The target is Gp29, a protein from the Caudoviricetes, the tailed phages; the sequence used here may be one domain of it. Its binding site is largely helical, with both charged and nonpolar side chains.

Target sequence: MKTKKCTKCGETKPVIEFHSDRSRKDKLNPHCKRCVYEYHEGRREYNRATARARYRANREATLERSQASYDLHQSVTARRATRHGKPWTEEEVAFLRSDHGLTSYQVAIKLGRTYAAVHSRIYRPET

Starting binder, an 86-residue minibinder: SIEMMIESIEADIILLEDILTDPEQLKTARKIKSKFEKLKAKTGMSEEDFYFELKKIQNEADDLIEEVQRDIKDGKGDFNFDSPFQ

The predicted pose of the binder on its target:
Amino acid sequence: MKTKKCTKCGETKPVIEFHSDRSRKDKLNPHCKRCVYEYHEGRREYNRATARARYRANREATLERSQASYDLHQSVTARRATRHGKPWTEEEVAFLRSDHGLTSYQVAIKLGRTYAAVHSRIYRPET
Amino acid sequence: SIEMMIESIEADIILLEDILTDPEQLKTARKIKSKFEKLKAKTGMSEEDFYFELKKIQNEADDLIEEVQRDIKDGKGDFNFDSPFQ
Repeated sequence: MKTKKCTKCGETKPVIEFHSDRSRKDKLNPHCKRCVYEYHEGRREYNRATARARYRANREATLERSQASYDLHQSVTARRATRHGKPWTEEEVAFLRSDHGLTSYQVAIKLGRTYAAVHSRIYRPET
Repeated sequence: SIEMMIESIEADIILLEDILTDPEQLKTARKIKSKFEKLKAKTGMSEEDFYFELKKIQNEADDLIEEVQRDIKDGKGDFNFDSPFQ
């Protein structure tokens, strides 16, 4: 039985445990199939871990900057919130739940409500 | 979530276009809008790559928002607060 030593793990294995590689003298990958698999699996895990770390760091920064955005939206809409503090009408609620295609900012301006009031009403879990 | 980021960026751009009068700030807002629309139209991106591209756009929008907030606080510039949406 023909054998070859894997240059990665150092184990001597039957040549069937090596991928073909036409660029090599013996036409075989210098690393066995298991070492090749473990490298690619380790690389996939490294990429996933890197992506998770990037997401976490960006989430923290995003939350801080999202507060600045929220505060500006709130201050702009508050300047013209003619219905601020007034009960929500059935017509307003029906509009919020319709397929209007507007952003929460546009809804706030249209209804004369603050950005906070619209957000609170949209994400409230009851009727 | 990615969906909430998209809505936030859309809201930022619409607010900025509604209140800005300064040509250079409007130009910046419109560049951000263009990048955002191009990113939304892209296909074949991984969720991770799409998230990071969205984050870059959100950072640009937040930088402009922070600049505008400072201008408003300092009484600088001229902004359309009266009727940004008719």

All structures and binding outcomes described here come from computation, not from experiment.

In the starting model, Leu15 in the binder's first helix lies among target Leu72, His73, Val76 and Tyr105. The third helix runs past target Thr62, Arg65, Ser69 and Leu72, and a C-terminal loop reaches target Arg79 and Arg80. Each variant is made from and compared with the reference, the best design so far. Residues belong to the binder unless marked as the target's.

Glu10Lys with Lys55Ser leaves predicted affinity about the same. In the first helix, Lys10 reaches target Thr103, where glutamate had no lasting contact. In the third, Ser55 gives up the hydrogen bond to target Thr62, and Asn59 loses its backbone hydrogen bond to target Arg65. These changes either cancel or matter little.

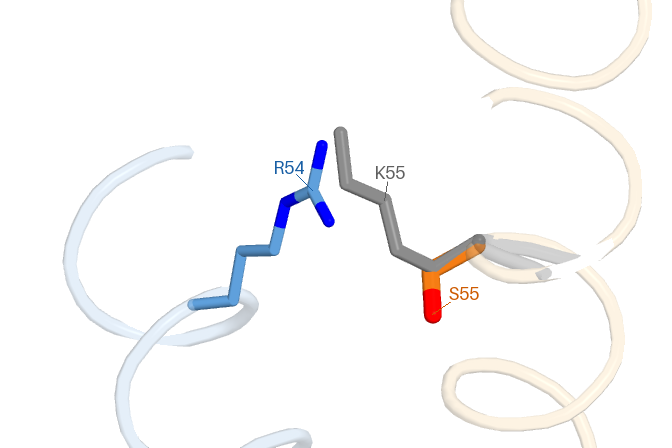
Lys55Ser near target Arg54, with the old binder laid onto the new pose, the old side chain gray, the new one orange and the target blue. These views use one predicted model apiece and draw its polar contacts as dashes; the discussion ignores those that don't recur across predictions.

Leu15Phe with Ile65Ala is strongly disfavored by the calculation. Both original residues pack against target Leu72, from the first and third helices respectively, and the variant yields no reliable bound structure. The ring may crowd one part of this patch while alanine leaves another empty, but the effects cannot be separated.

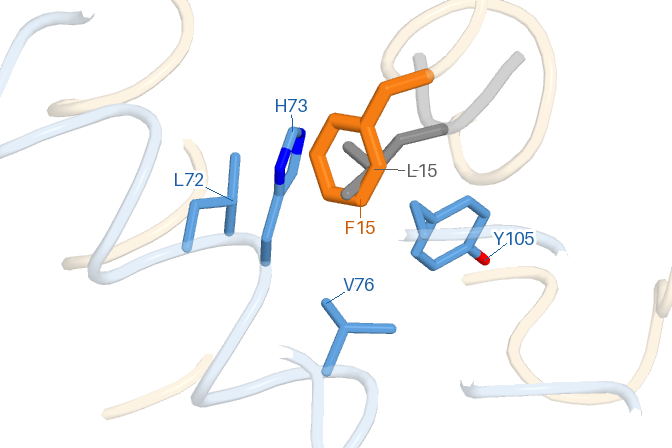
Leu15Phe with target Leu72, His73, Val76 and Tyr105.

With Glu10Met alone, the modelled interaction is essentially unchanged. Unlike glutamate, methionine settles against target Thr103, so added packing on this loop residue appears to be worth little by itself.

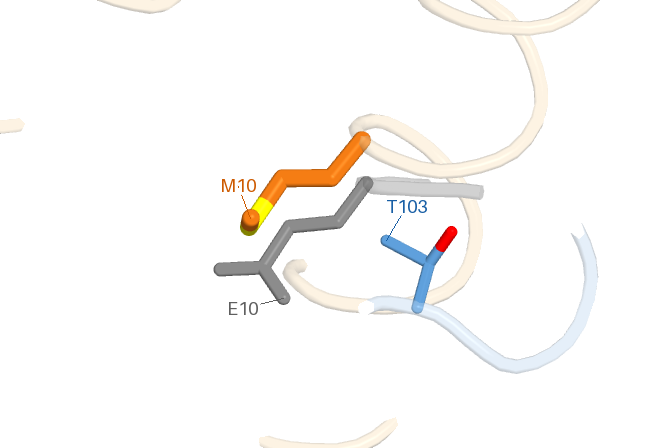
Glu10Met beside target Thr103.

Gln58Pro, in the third helix, makes no clear difference to predicted affinity. Glutamine grazes target Thr62, whereas proline grazes target Arg65. The Lys55 hydrogen bond to target Thr62 disappears, as do the Asn59 backbone hydrogen bond and Asp63 salt bridge to target Arg65, suggesting that these polar links are dispensable here.

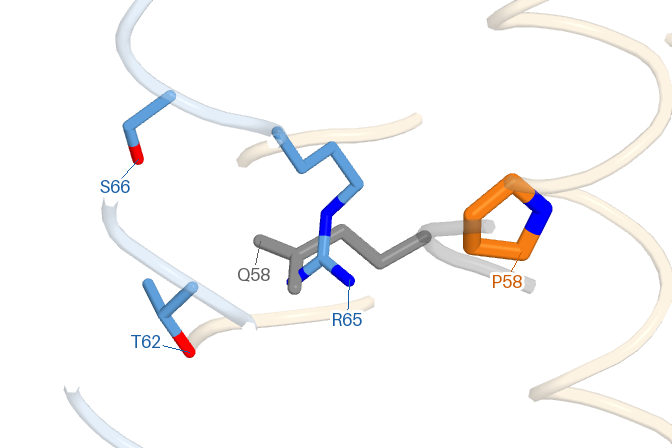
Gln58Pro with target Thr62, Arg65 and Ser66.

When Leu15Lys is paired with Tyr51Arg, the modelled interaction gets much weaker. The binder can no longer be placed with confidence. Lysine would bring a charge into the largely nonpolar surroundings of Leu15, a plausible cause, although replacing Tyr51, which packs against target Tyr55 from the third helix, may contribute.

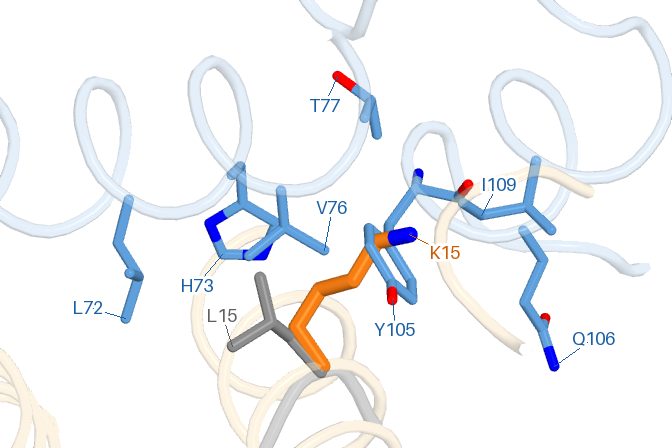
Leu15Lys, laid onto the earlier design's pose, with target residues including Leu72, His73, Val76 and Tyr105.

Gln58Met with Asp62Pro is neither favored nor disfavored by the calculation. Met58 now packs against target Arg65, and Pro62 does so as aspartate did. Ala11 and Phe85 gain contact with target Thr103 and Gln106, respectively, while Asn59 and Asp63 lose their polar links to target Arg65 and Ile65 leaves target Ser69. Gains and losses may balance.

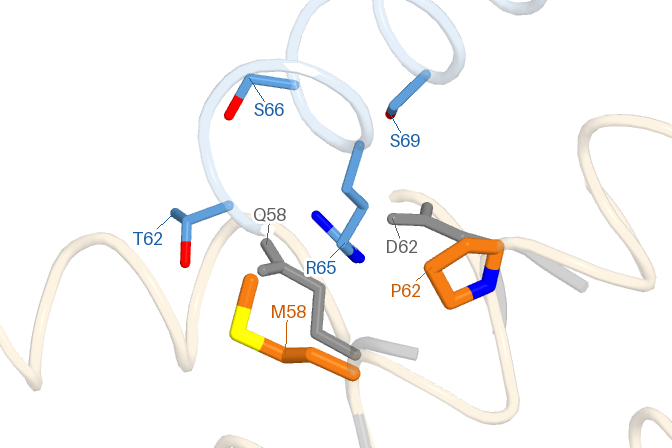
Asp62Pro and Gln58Met with target Thr62, Arg65, Ser66 and Ser69.

For Asp12Tyr with Leu15Thr, both in the first helix, predicted affinity is lower. Asp12 originally hydrogen-bonds to target Ser69, and threonine is smaller and more polar than the leucine it replaces. Either replacement could be responsible, and the bound arrangement is too uncertain to show new contacts.

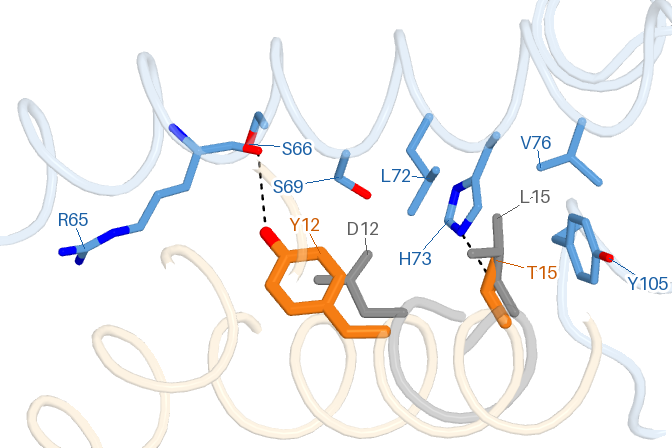
Leu15Thr and Asp12Tyr with target residues including Ser69, Leu72, His73 and Tyr105.

Ile14Val with Gln69Ile is favored by the calculation and replaces the starting design as the reference. Val14 keeps the first helix's packing against target Tyr105 and Gln106. In the third helix, Ile69 still meets target Ala68 and Leu72, without glutamine's hydrogen bond to the backbone of that alanine. Elsewhere, Glu7 gains a hydrogen bond to the backbone of target Ser104, and Lys55 loses its bond to target Thr62. Isoleucine may suit its nonpolar neighbors better than glutamine, but neither replacement is tested alone.

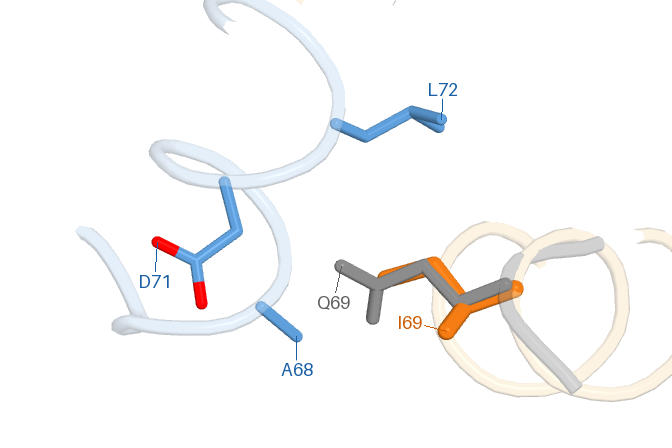
Gln69Ile with target Ala68, Asp71 and Leu72.

Combining Ile65Trp and Ile72Glu in the third helix gives much lower predicted affinity. In the reference, Ile65 fits against target Ala68, Ser69 and Leu72, while the binder's Ile72 lightly brushes target Leu72 and Arg79. No dependable complex emerges for the variant. Tryptophan may be too bulky, or glutamate poorly suited to the edge of a nonpolar patch.

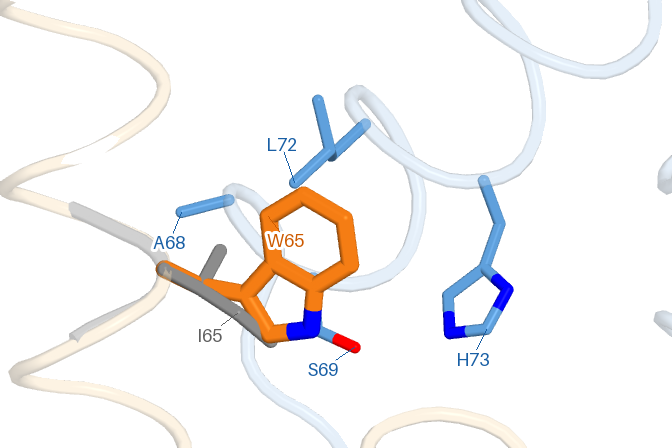
Ile65Trp, laid onto the earlier design's pose, with target Ala68, Ser69, Leu72 and His73.

With Asp62Phe, the modelled interaction gets stronger, and the replacement is carried forward. Aspartate only skims target Ser66 and Ser69 in the reference, whereas phenylalanine packs against target Arg65 and Ser66. An aromatic ring offers a broad face to arginine, which may explain the gain. Glu66 also forms a salt bridge with target Arg65, and hydrogen bonds return from the Ala11 backbone to target His73 and from Lys55 to target Thr62. Those from Glu7 to target Ser104 and from Asp12 to target His73 are lost.

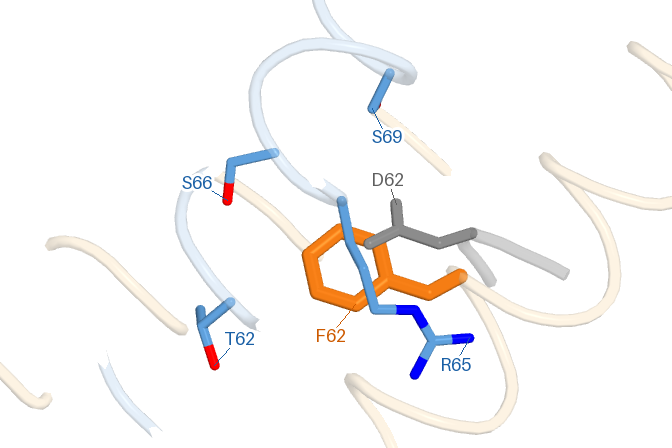
Asp62Phe with target Thr62, Arg65, Ser66 and Ser69.

Leu15Tyr with Phe81Tyr is heavily disfavored by the calculation. Leu15 and the loop residue Phe81 both cover target Val76 in the reference, and the variant has no well-defined position on the target. Tyrosine may be too large at position 15, as phenylalanine may be, though the added hydroxyl at 81 could also interfere.

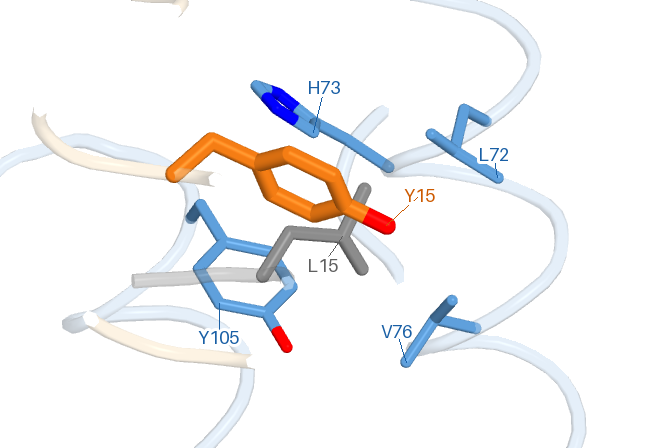
Leu15Tyr with target Leu72, His73, Val76 and Tyr105.

Asp12Asn together with Phe62Gln lowers predicted affinity. Asn12 preserves the hydrogen bond to target Ser69, while Gln62 stays against target Arg65 but no longer covers target Ser66. Removing the ring is a reasonable explanation given the Asp62Phe result, although the charge lost at position 12 may also count.

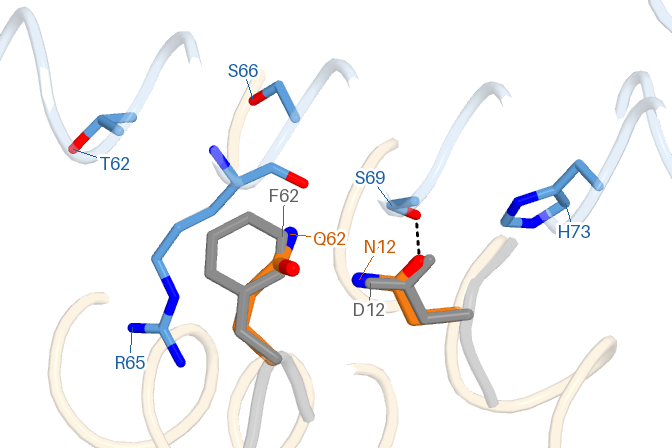
Phe62Gln and Asp12Asn with target Thr62, Arg65, Ser66, Ser69 and His73.

After the first-helix replacements Glu10Asp and Ile19Tyr, the modelled interaction gets weaker. Position 10 remains in marginal contact with target Thr103, and Tyr19 rests on target Val76 as isoleucine did. The contacts do not explain this result.

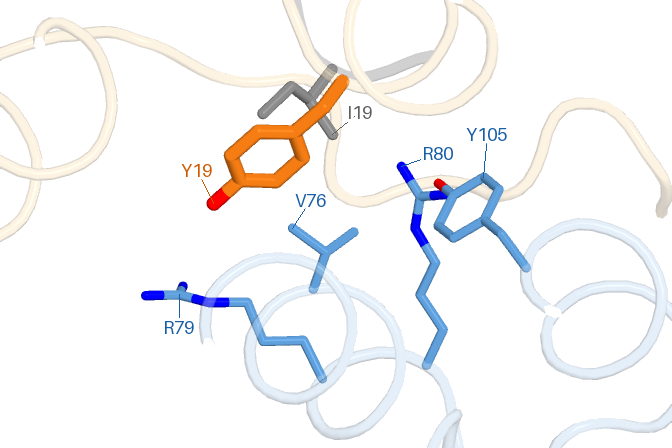
Ile19Tyr with target Val76, Arg79, Arg80 and Tyr105.

The variant carrying Leu15Lys and Gln58Arg has far lower predicted affinity. Its placement on the target is unreliable. Gln58 only grazes target Thr62, and its position has tolerated proline and methionine, so suspicion falls on Lys15, although Arg58 would also add positive charge near target Arg65.

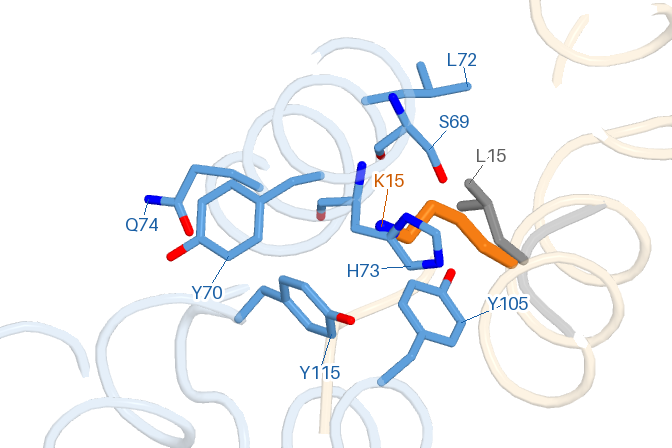
Leu15Lys, laid onto the earlier design's pose, with target residues including Ser69, Leu72, His73 and Tyr105.

Leu15Val with Phe62Lys makes the modelled interaction much weaker. The shorter Val15 retains target Leu72, His73 and Tyr105 but not Val76. Lys62 packs against target Arg65 and trades contact with target Ser66 for a hydrogen bond to target Ser69, while Ile65 gains contact with target Ala68. An underfilled pocket at 15 and a positive charge beside the arginine are both possible causes.

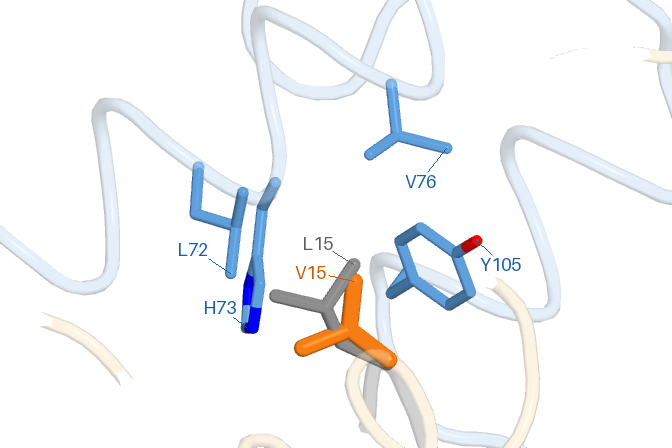
Leu15Val with target Leu72, His73, Val76 and Tyr105.

For Ala11Gly with Lys33Arg, predicted affinity is higher, and this variant becomes the reference. Gly11 lacks alanine's backbone hydrogen bond to target His73 and only brushes that residue and target Thr103, against which Glu10 now packs. Position 33, in the second helix, has no persistent target contact before or after. Removing a methyl group may let the first helix settle differently, but the contacts offer no clear explanation.

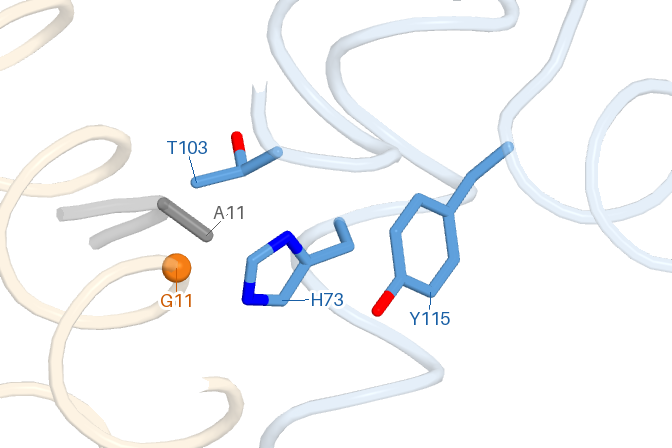
Ala11Gly with target His73, Thr103 and Tyr115.

Leu15Glu with Ile19Leu is disfavored by the calculation by a wide margin. Glu15 hydrogen-bonds to target His73 but leaves target Val76, while Leu19 keeps that contact and, along with Val68, gains one with target Leu72. Asp18 loses its salt bridge to target Arg80 and its hydrogen bond and packing with target Tyr105. Those losses and the cost of burying a carboxylate probably outweigh the new contacts.

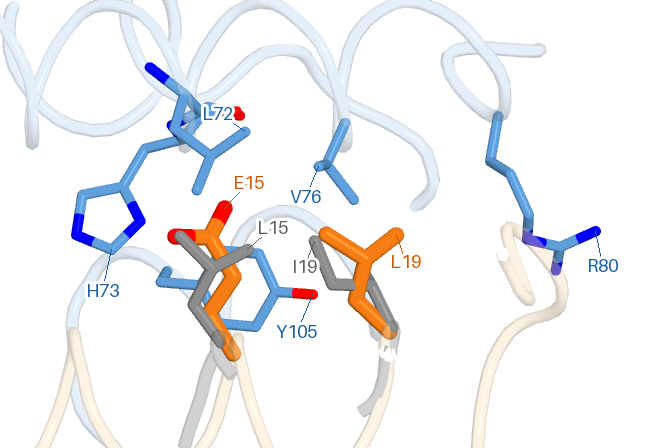
Leu15Glu and Ile19Leu with target Leu72, His73, Val76, Arg80 and Tyr105.

With Phe81Leu and Ser83Gly in the C-terminal loop, the modelled interaction gets stronger, and both enter the reference. Leu81 gives up target Val76 but keeps the packing on target Arg79 and the backbone hydrogen bond to target Arg80, which Gly83, like serine, scarcely reaches. Asp82 gains a salt bridge with target Arg79. A less bulky, more flexible loop may permit this pairing, though the credit cannot be divided.

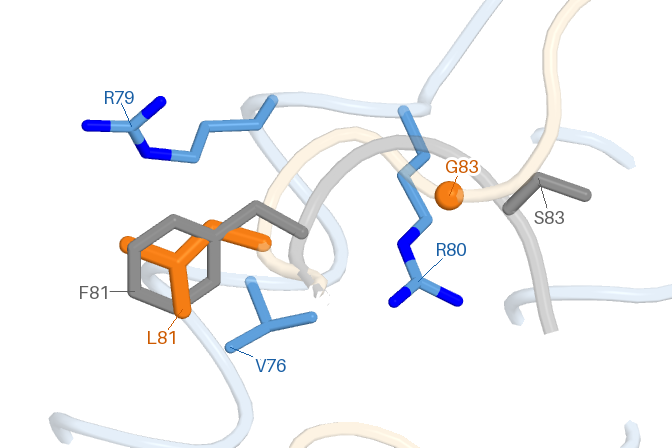
Phe81Leu and Ser83Gly with target Val76, Arg79 and Arg80.

Leu15Met leaves predicted affinity about level, and the reference stands. Methionine contacts target Leu72, His73 and Tyr105 but not Val76, and Phe62 gains contact with target Ser69. A flexible nonpolar chain of similar size seems adequate, so losing target Val76 is unlikely by itself to explain the Val15 and Glu15 results.

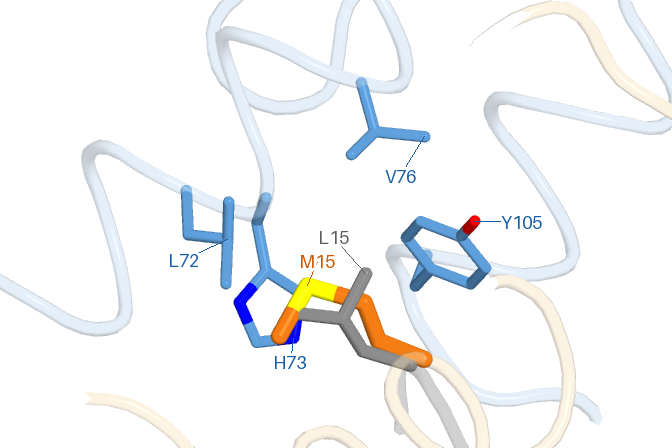
Leu15Met with target Leu72, His73, Val76 and Tyr105.

The best design overall carries Ala11Gly, Ile14Val, Lys33Arg, Asp62Phe, Gln69Ile, Phe81Leu and Ser83Gly. Its predicted affinity is far higher than that of the starting binder, and its interface is modelled with confidence.

Final sequence: SIEMMIESIEGDIVLLEDILTDPEQLKTARKIRSKFEKLKAKTGMSEEDFYFELKKIQNEAFDLIEEVIRDIKDGKGDFNLDGPFQ

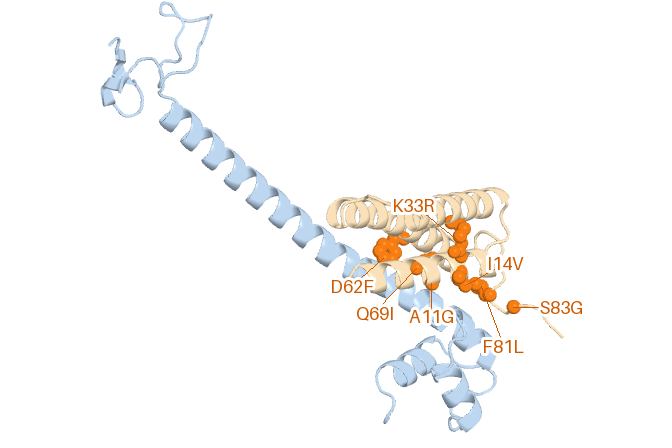
The whole final complex, with the target pale blue, the binder pale orange and side chains that differ from the start as orange spheres.

Against this target, the predictions favor a medium-sized nonpolar side chain, leucine or methionine, at binder position 15, facing target Leu72, His73 and Tyr105. They also favor phenylalanine at 62 against target Arg65 and Ser66, the only gain traced to a single replacement. Aliphatic residues at 14, 19, 65 and 69 complete the helical packing. Around them, acidic side chains match the target's arginines: Asp18 with target Arg80, Asp63 and Glu66 with target Arg65, and Asp82 with target Arg79. Gly11, Leu81 and Gly83 are favored too, though only as members of paired replacements.

The predictions argue against aromatic, charged or short branched residues at 15, tryptophan or alanine at 65, and glutamine or lysine in place of Phe62, with the caveat that each appears alongside another replacement. They are largely indifferent to added packing from position 10 and to the hydrogen bond from Lys55.